# Substitutions in a minibinder against an OmpR/PhoB-type domain

The target is an OmpR/PhoB-type domain-containing protein from Burkholderiales.

Target sequence: MYSFSSPRHTFDNSTMPGLAPAGSRADEPATEAVPECVAPLRFGRCEVRIASREVLVDGLPRALQPRPFDLLVYLIESRDRVRTTDELLDQIWRHEIVQPGSLAAAVMRIRQAVCDGSPGIGQVIRTYPRVGYRFVAVLDGDGPR

Starting binder: SEFERLIRYFRREFDDEEIYRRFRAFVQENAGRGLSPNEIVSSFLDEFEEDNARYARRRLRAA

This is the structural model for those sequences.
Amino acid sequence: MYSFSSPRHTFDNSTMPGLAPAGSRADEPATEAVPECVAPLRFGRCEVRIASREVLVDGLPRALQPRPFDLLVYLIESRDRVRTTDELLDQIWRHEIVQPGSLAAAVMRIRQAVCDGSPGIGQVIRTYPRVGYRFVAVLDGDGPR
Amino acid sequence: SEFERLIRYFRREFDDEEIYRRFRAFVQENAGRGLSPNEIVSSFLDEFEEDNARYARRRLRAA
């Protein structure tokens, strides 16, 4: 585990929502008042924590490499439609030259991590041959699709 | 038959004959070594991902 500090060198500390550890804040916890778009994603027995980049099944951590993790999150966030192979390569591999099958390999990593097709999880990623992929598990709290 | 299912699954997921042949050969080479299907997949993917950097360098030189 490594941490880095990005100094916020140009703004006054009096205006920032501080990450400064110098002062302890006993203020109201801003849990519900903070506009958070990074909530854990839950489906079946799985949880994907975007902020900490973790995948858990039955509360136990599952290994997933960074690129497959980004792919998983992207597929979840774009679950309303099938994402083509070219779209996924462009979004996740961003101008990299990759060998054929790199996308399918990343999908297999995802499927291993989330136990795709297992009892109590069901299908998570659906392959559309010669087209692309789609996240098809039901997110907790998801409305009609 | 577990390995046959694995090979069929892989054929569906990798729409590329060369990669499919590589995987089938990898399974045949490693199935007799006490590896489970899941371990075979993980080992193949490890090798595949390591090859990716070499592939990219070759394509850049060829361009």

All structures and binding effects here are computed estimates, untested by experiment.

## Round 1: p.Glu13Phe/p.Phe48His/p.Arg59Ile

If you make these substitutions, predicted binding drops sharply, so the starting design stays. In that design, binder Glu13 forms a salt bridge with target Arg111, Phe48 covers target Gly101 and Ala105, and Arg59 touches target Ile97. The variant has no reliable pose, perhaps because it loses both a charge pair and some nonpolar packing.

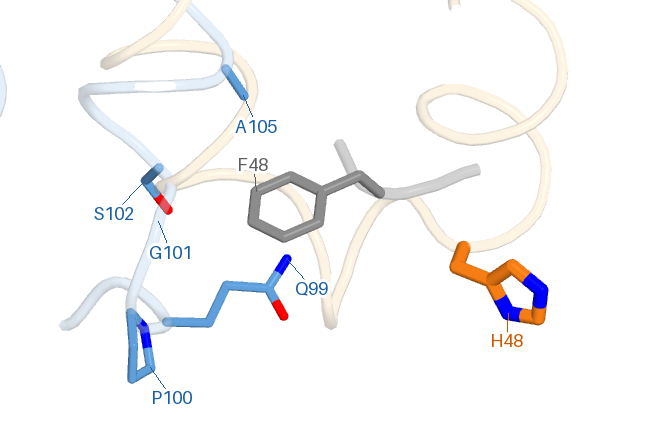
p.Phe48His overlaid on the earlier pose near target Gly101 and Ala105, with the old side chain gray, the new one orange and target residues blue. In every panel, a dashed line is a polar contact in that particular model; the text goes by what most predictions agree on, which may be fewer bonds.

## Round 2: p.Asn30Gln/p.Asn52Gln/p.Tyr55Arg

This binder is predicted to outperform the starting design and becomes the best design so far. Position 30, in helix 2, makes no lasting target contact either way. In helix 3, Gln52 retains the hydrogen bond to target Ser102 but not the one to the Gln99 backbone. Tyr55 lies along target Ile97 to Pro100, whereas Arg55 only grazes Gln99. Binder Tyr9 and Glu13 pick up packing elsewhere, but the contacts do not clearly explain the gain.

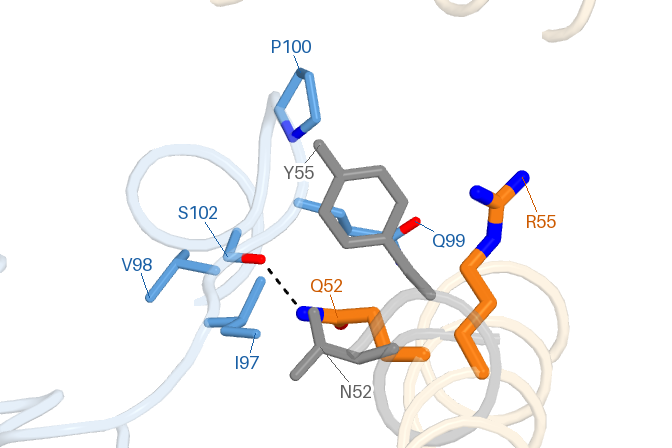
p.Asn52Gln/p.Tyr55Arg beside target Ile97 to Pro100 and Ser102.

## Round 3: p.Tyr9Met/p.Glu13Ile/p.Glu49Asp

Modelled with the target, this variant seems a much weaker binder and is discarded. Binder Tyr9 and Glu13, in helix 1, make polar contacts with target Arg111, while Glu49 pairs with target Arg109. No dependable pose emerges, but methionine and isoleucine cannot supply those polar groups, and the shorter aspartate may fall short.

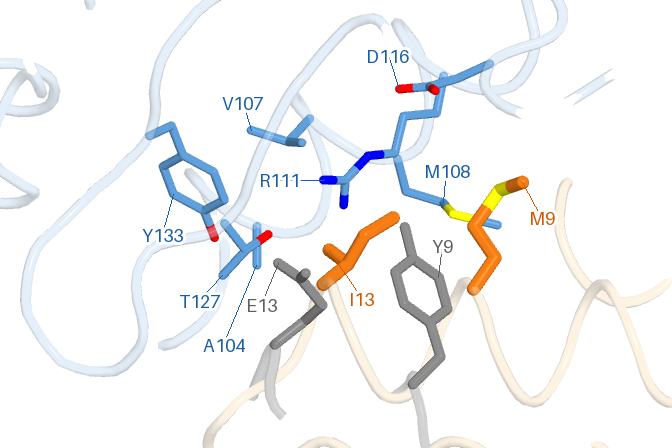
p.Tyr9Met/p.Glu13Ile near target Met108, Arg111 and Thr127.

## Round 4: p.Asp16Asn/p.Gln52Glu/p.Arg55Tyr

With these substitutions, predicted binding goes down, and the round 2 design stays. Loop residue Asn16 rests less closely on target Pro100 than Asp16 does, Glu52 keeps the glutamine's contacts, and Tyr55 regains target Ile97. Binder Glu13 also loses its hydrogen bond to target Tyr133. Restoring the tyrosine's packing is not enough in this combination.

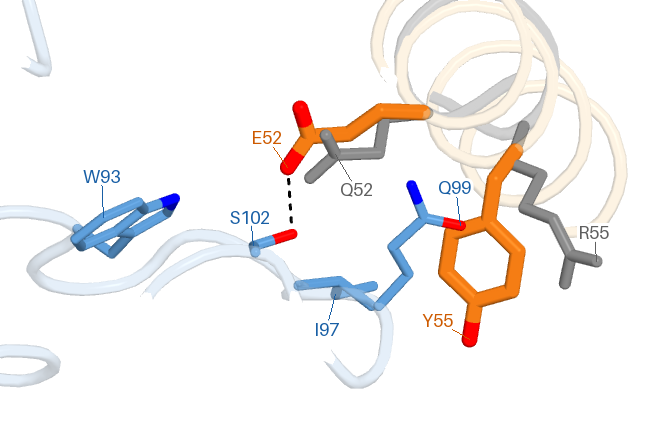
p.Gln52Glu/p.Arg55Tyr near target Ile97, Gln99 and Ser102.

## Round 5: p.Arg5Glu/p.Phe48Tyr/p.Glu49Gln

The binder bearing this set is predicted to fall far behind the best design so far and is rejected. Arg5 has no steady target contact to lose. The model cannot place the variant confidently, possibly because Tyr48 brings a hydroxyl toward target Gly101 and Ala105, or because neutral Gln49 cannot form the salt bridge with target Arg109.

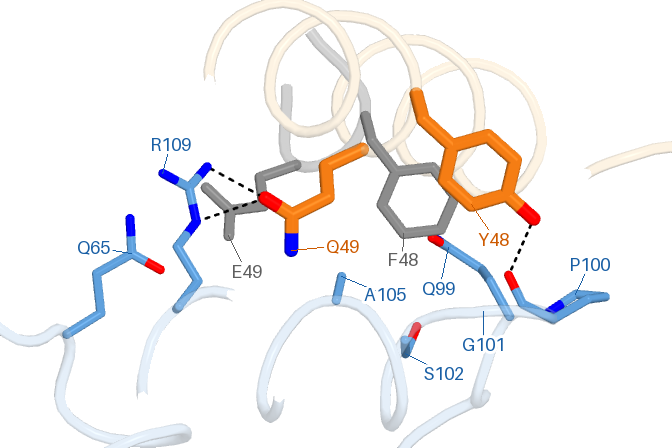
p.Phe48Tyr/p.Glu49Gln near target Gly101, Ala105 and Arg109.

## Round 6: p.Ile19Val/p.Asp46Asn

In the modelled complex, this variant appears to bind more weakly and is not kept. Binder Ile19, in helix 2, packs against target Pro100, which the smaller valine merely brushes. Asn46 turns a salt bridge with target Arg109 into a hydrogen bond. Either loss could contribute.

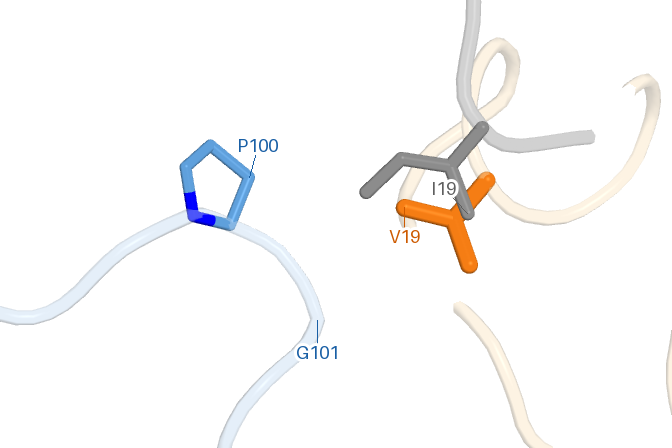
p.Ile19Val beside target Pro100 and Gly101.

## Round 7: p.Phe14Ile

Make this substitution alone and predicted binding falls steeply, so it is dropped. From the loop after helix 1, Phe14 covers target Gly101, Ala104, Ala105 and Met108. Ile14 yields no trustworthy pose. It is still hydrophobic, so its shorter, beta-branched shape is the likely problem.

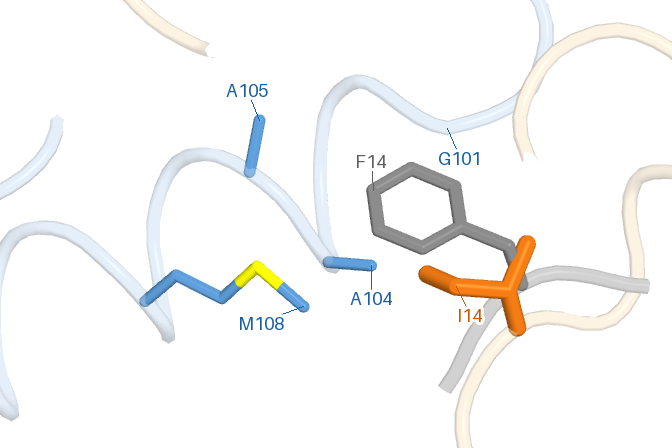
p.Phe14Ile overlaid on the earlier pose near target Gly101, Ala104, Ala105 and Met108.

## Round 8: p.Asp51Glu/p.Gln52Glu

This binder is expected to underperform the best design so far and is set aside. Position 51 loses its faint contact with target Gln99, and binder Tyr9 loses target Pro119. Glu52 still hydrogen-bonds to target Ser102, so the added charge gains no evident new partner.

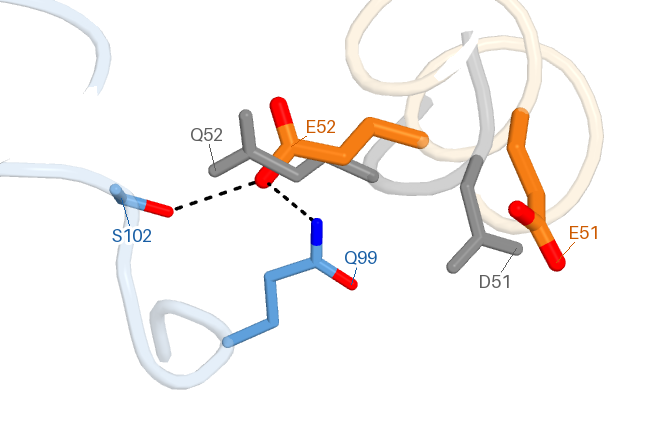
p.Asp51Glu/p.Gln52Glu near target Gln99 and Ser102.

## Round 9: p.Phe10Tyr/p.Leu45Ala

This variant is modelled as a far weaker binder and goes no further. Binder Phe10 and Leu45 both pack on target Met108, with Leu45 also reaching Ala105 and Arg109. The new pose is uncertain, but adding a hydroxyl and removing most of the leucine could each spoil this hydrophobic patch.

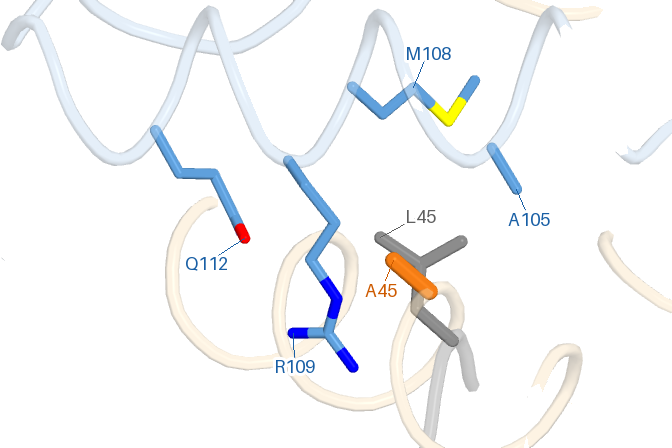
p.Leu45Ala overlaid on the earlier pose near target Ala105, Met108 and Arg109.

## Round 10: p.Asp46Asn/p.Glu49Arg

If you make this pair, predicted binding plunges, so neither is kept. Both original binder residues form salt bridges with target Arg109, and the variant finds no convincing pose. Neutralizing one acid and reversing the other's charge probably replaces attraction with repulsion.

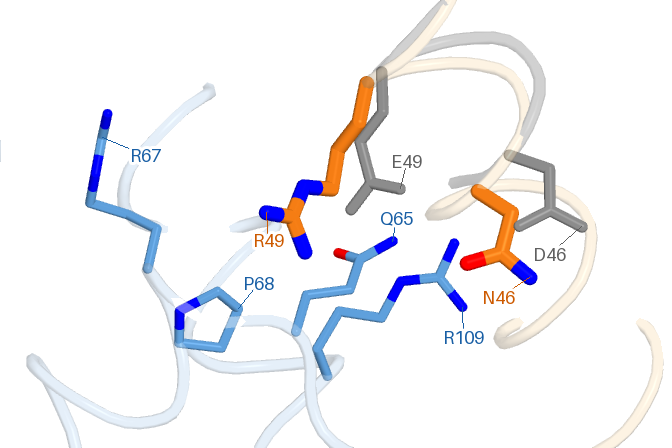
p.Asp46Asn/p.Glu49Arg overlaid on the earlier pose near target Gln65, Arg67 and Arg109.

## Round 11: p.Phe14Met

The binder bearing this substitution is predicted to beat the round 2 design and becomes the best design so far. Met14 keeps target Gly101 and Ala104, though it loses Ala105 and Met108 in this model, so extra contact is not the explanation. A long, flexible side chain may settle onto these small residues more easily than a rigid ring or a branched isoleucine.

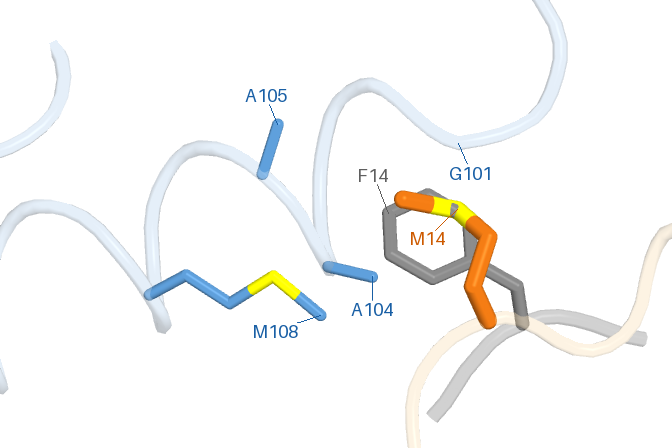
p.Phe14Met near target Gly101, Ala104, Ala105 and Met108.

## Round 12: p.Phe48Thr

Modelled with the target, this variant looks much weaker and is discarded. Phe48 lies over target Gly101 and Ala105, while Thr48 leaves the binder without a reliable pose. This lone substitution suggests that a small polar side chain cannot replace the ring's broad nonpolar face.

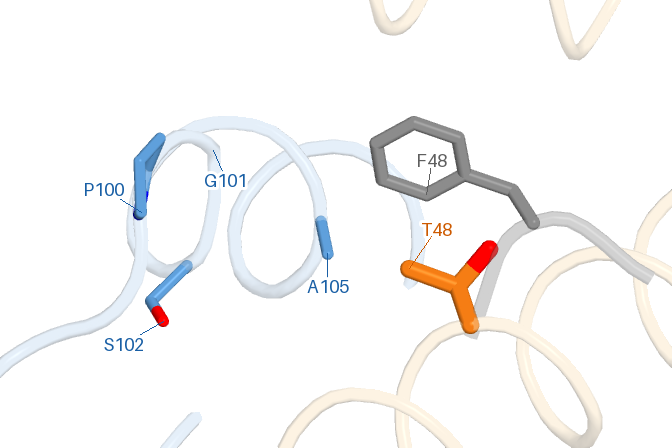
p.Phe48Thr near target Gly101, Ser102 and Ala105.

## Round 13: p.Leu45Phe/p.Phe48Tyr/p.Glu49Lys

With these substitutions, predicted binding goes far down, and the round 11 design stays. The original helix 3 residues together cover the target from Gly101 to Arg109. Without a credible new pose, I can only suggest crowding by Phe45, a poorly placed Tyr48 hydroxyl, or repulsion between Lys49 and target Arg109.

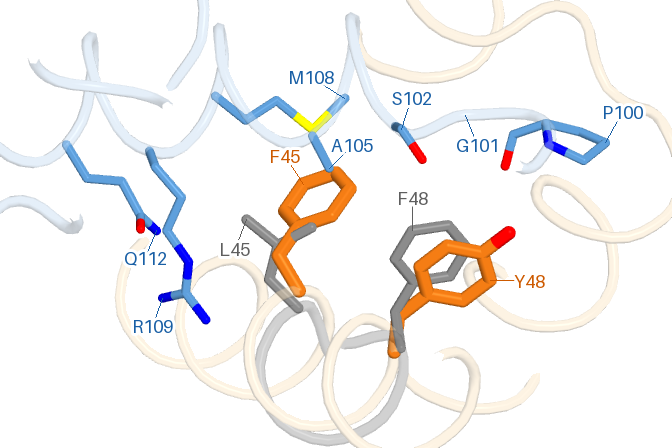
p.Leu45Phe/p.Phe48Tyr overlaid on the earlier pose near target Gly101, Ala105 and Met108.

## Round 14: p.Asp15Gly/p.Arg21Gln/p.Gln52Glu

This binder is predicted to trail the best design so far by a wide margin and is rejected. Gly15 loses a marginal contact with target Arg130, position 21 has no stable target contact before or after, and Glu52 gains a hydrogen bond to target Ser102. These contacts do not explain the drop, though glycine might loosen the binder's loop.

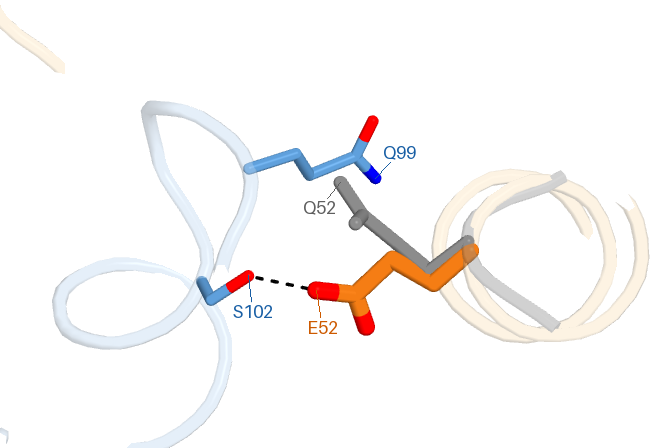
p.Gln52Glu near target Gln99 and Ser102, with the old binder overlaid on the new pose.

## Round 15: p.Arg5Glu/p.Asp15Glu/p.Asp51Glu

In the modelled complex, this variant seems far weaker and is not carried forward. Binder positions 5 and 51 still lack steady target contacts, and Glu15 skims target Arg130 just as Asp15 does. The binder shifts on the target, for reasons the local contacts do not reveal.

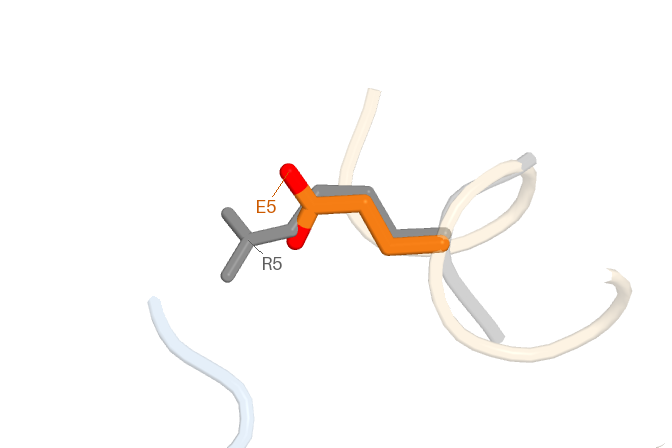
p.Arg5Glu with the old binder overlaid on the new pose and no target residue close enough to draw.

## Round 16: p.Glu13Asp/p.Val41Asn/p.Phe48Trp

Make these substitutions and predicted binding falls sharply, so they are dropped. The resulting pose is unreliable. Asp13 may be too short to reach target Arg111 and Thr127 as glutamate does. Asn41 puts a polar group where valine grazes target Met108, and Trp48 may be too bulky over target Gly101 and Ala105.

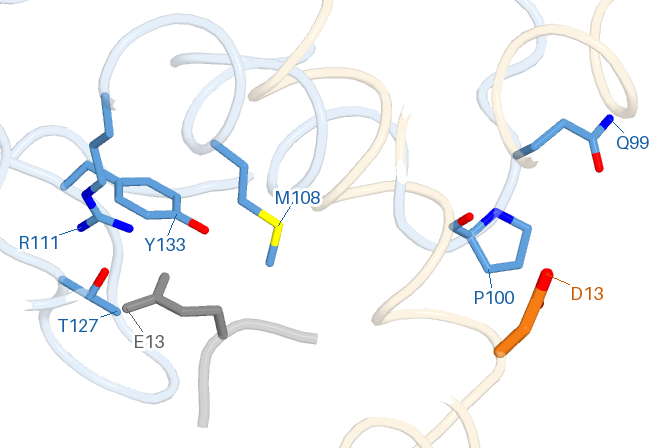
p.Glu13Asp overlaid on the earlier pose near target Met108, Arg111 and Thr127.

## Round 17: p.Tyr9Phe/p.Asn38Phe

The binder bearing this pair is expected to do far worse than the best design so far and is set aside. Phe9 packs on target Met108 and Arg111 but lacks tyrosine's hydrogen bond to Arg111. Phe38 likewise swaps a backbone hydrogen bond with target Gln112 for packing. The pose shifts, suggesting that one or both bonds help position the binder.

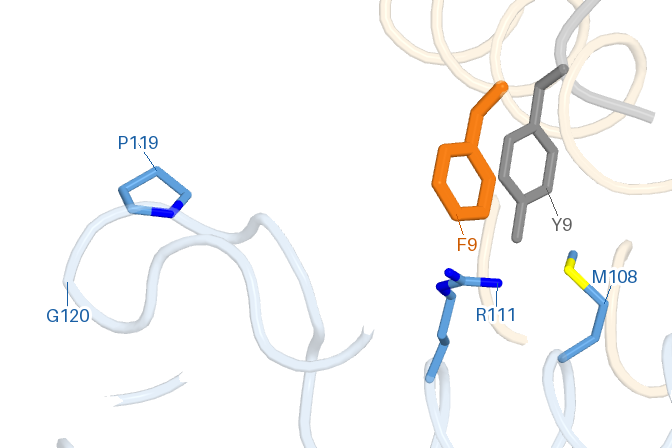
p.Tyr9Phe near target Met108 and Arg111.

## Round 18: p.Asp15Glu/p.Val41Leu

Modelled with the target, this variant is seemingly a stronger binder and is kept. Glu15 remains in only glancing contact with target Arg130. Leu41 packs against target Gln112, which valine hardly reaches, and binder Arg55 gains a hydrogen bond to target Gln99. The leucine's extra reach is a plausible cause, though it is not tested alone.

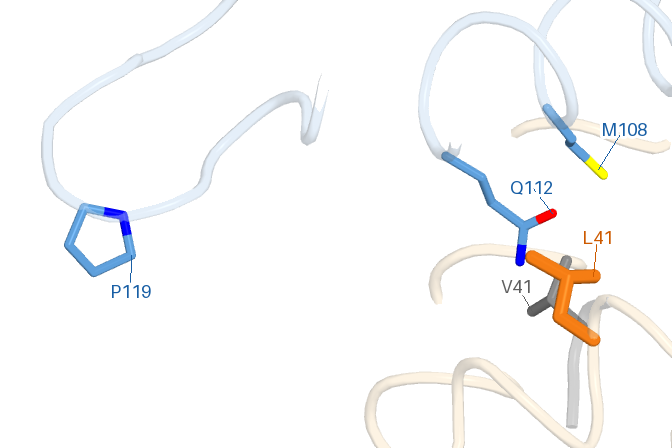
p.Val41Leu near target Met108 and Gln112.

## What the predictions favor

The best design overall carries p.Phe14Met/p.Asp15Glu/p.Asn30Gln/p.Val41Leu/p.Asn52Gln/p.Tyr55Arg. It has a confidently modelled interface and is predicted to bind far better than the starting design.

Final binder: SEFERLIRYFRREMEDEEIYRRFRAFVQEQAGRGLSPNEILSSFLDEFEEDQARRARRRLRAA

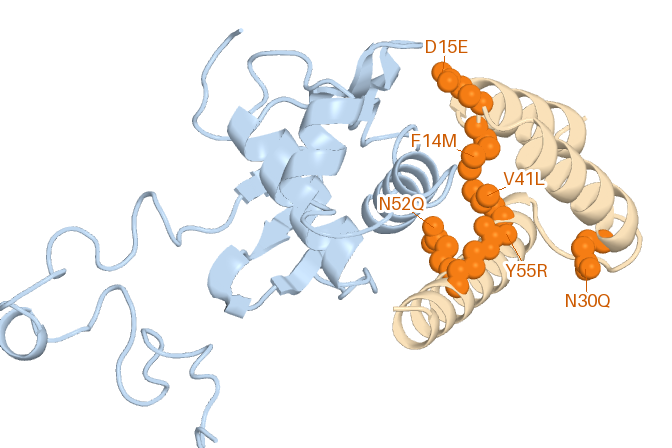
The final complex, with the target pale blue, the binder pale orange and side chains that differ from the start as orange spheres.

The predictions favor well-fitted nonpolar side chains over target Gly101, Ala104, Ala105 and Met108, supplied by binder Phe10, Met14, Leu45 and Phe48. The single substitutions give the firmest evidence: prefer methionine at 14, and avoid isoleucine there or threonine at 48.

Around that patch, the models favor acids facing the target's arginines: binder Glu13 for Arg111, helped by the Tyr9 hydroxyl, and Asp46 and Glu49 for Arg109. At the edges, binder Asn38, Leu41 and Ser42 meet target Gln112, Asp16 and Ile19 rest on target Pro100, and Gln52 and Arg55 hydrogen-bond to target Ser102 and Gln99, respectively.

Avoid shortening, neutralizing or reversing the acids that face those arginines, changing the size of Leu45, swapping Phe48 for another aromatic, or putting glutamate at 52. Every design with such a change is predicted to bind less well, although each also carries other substitutions.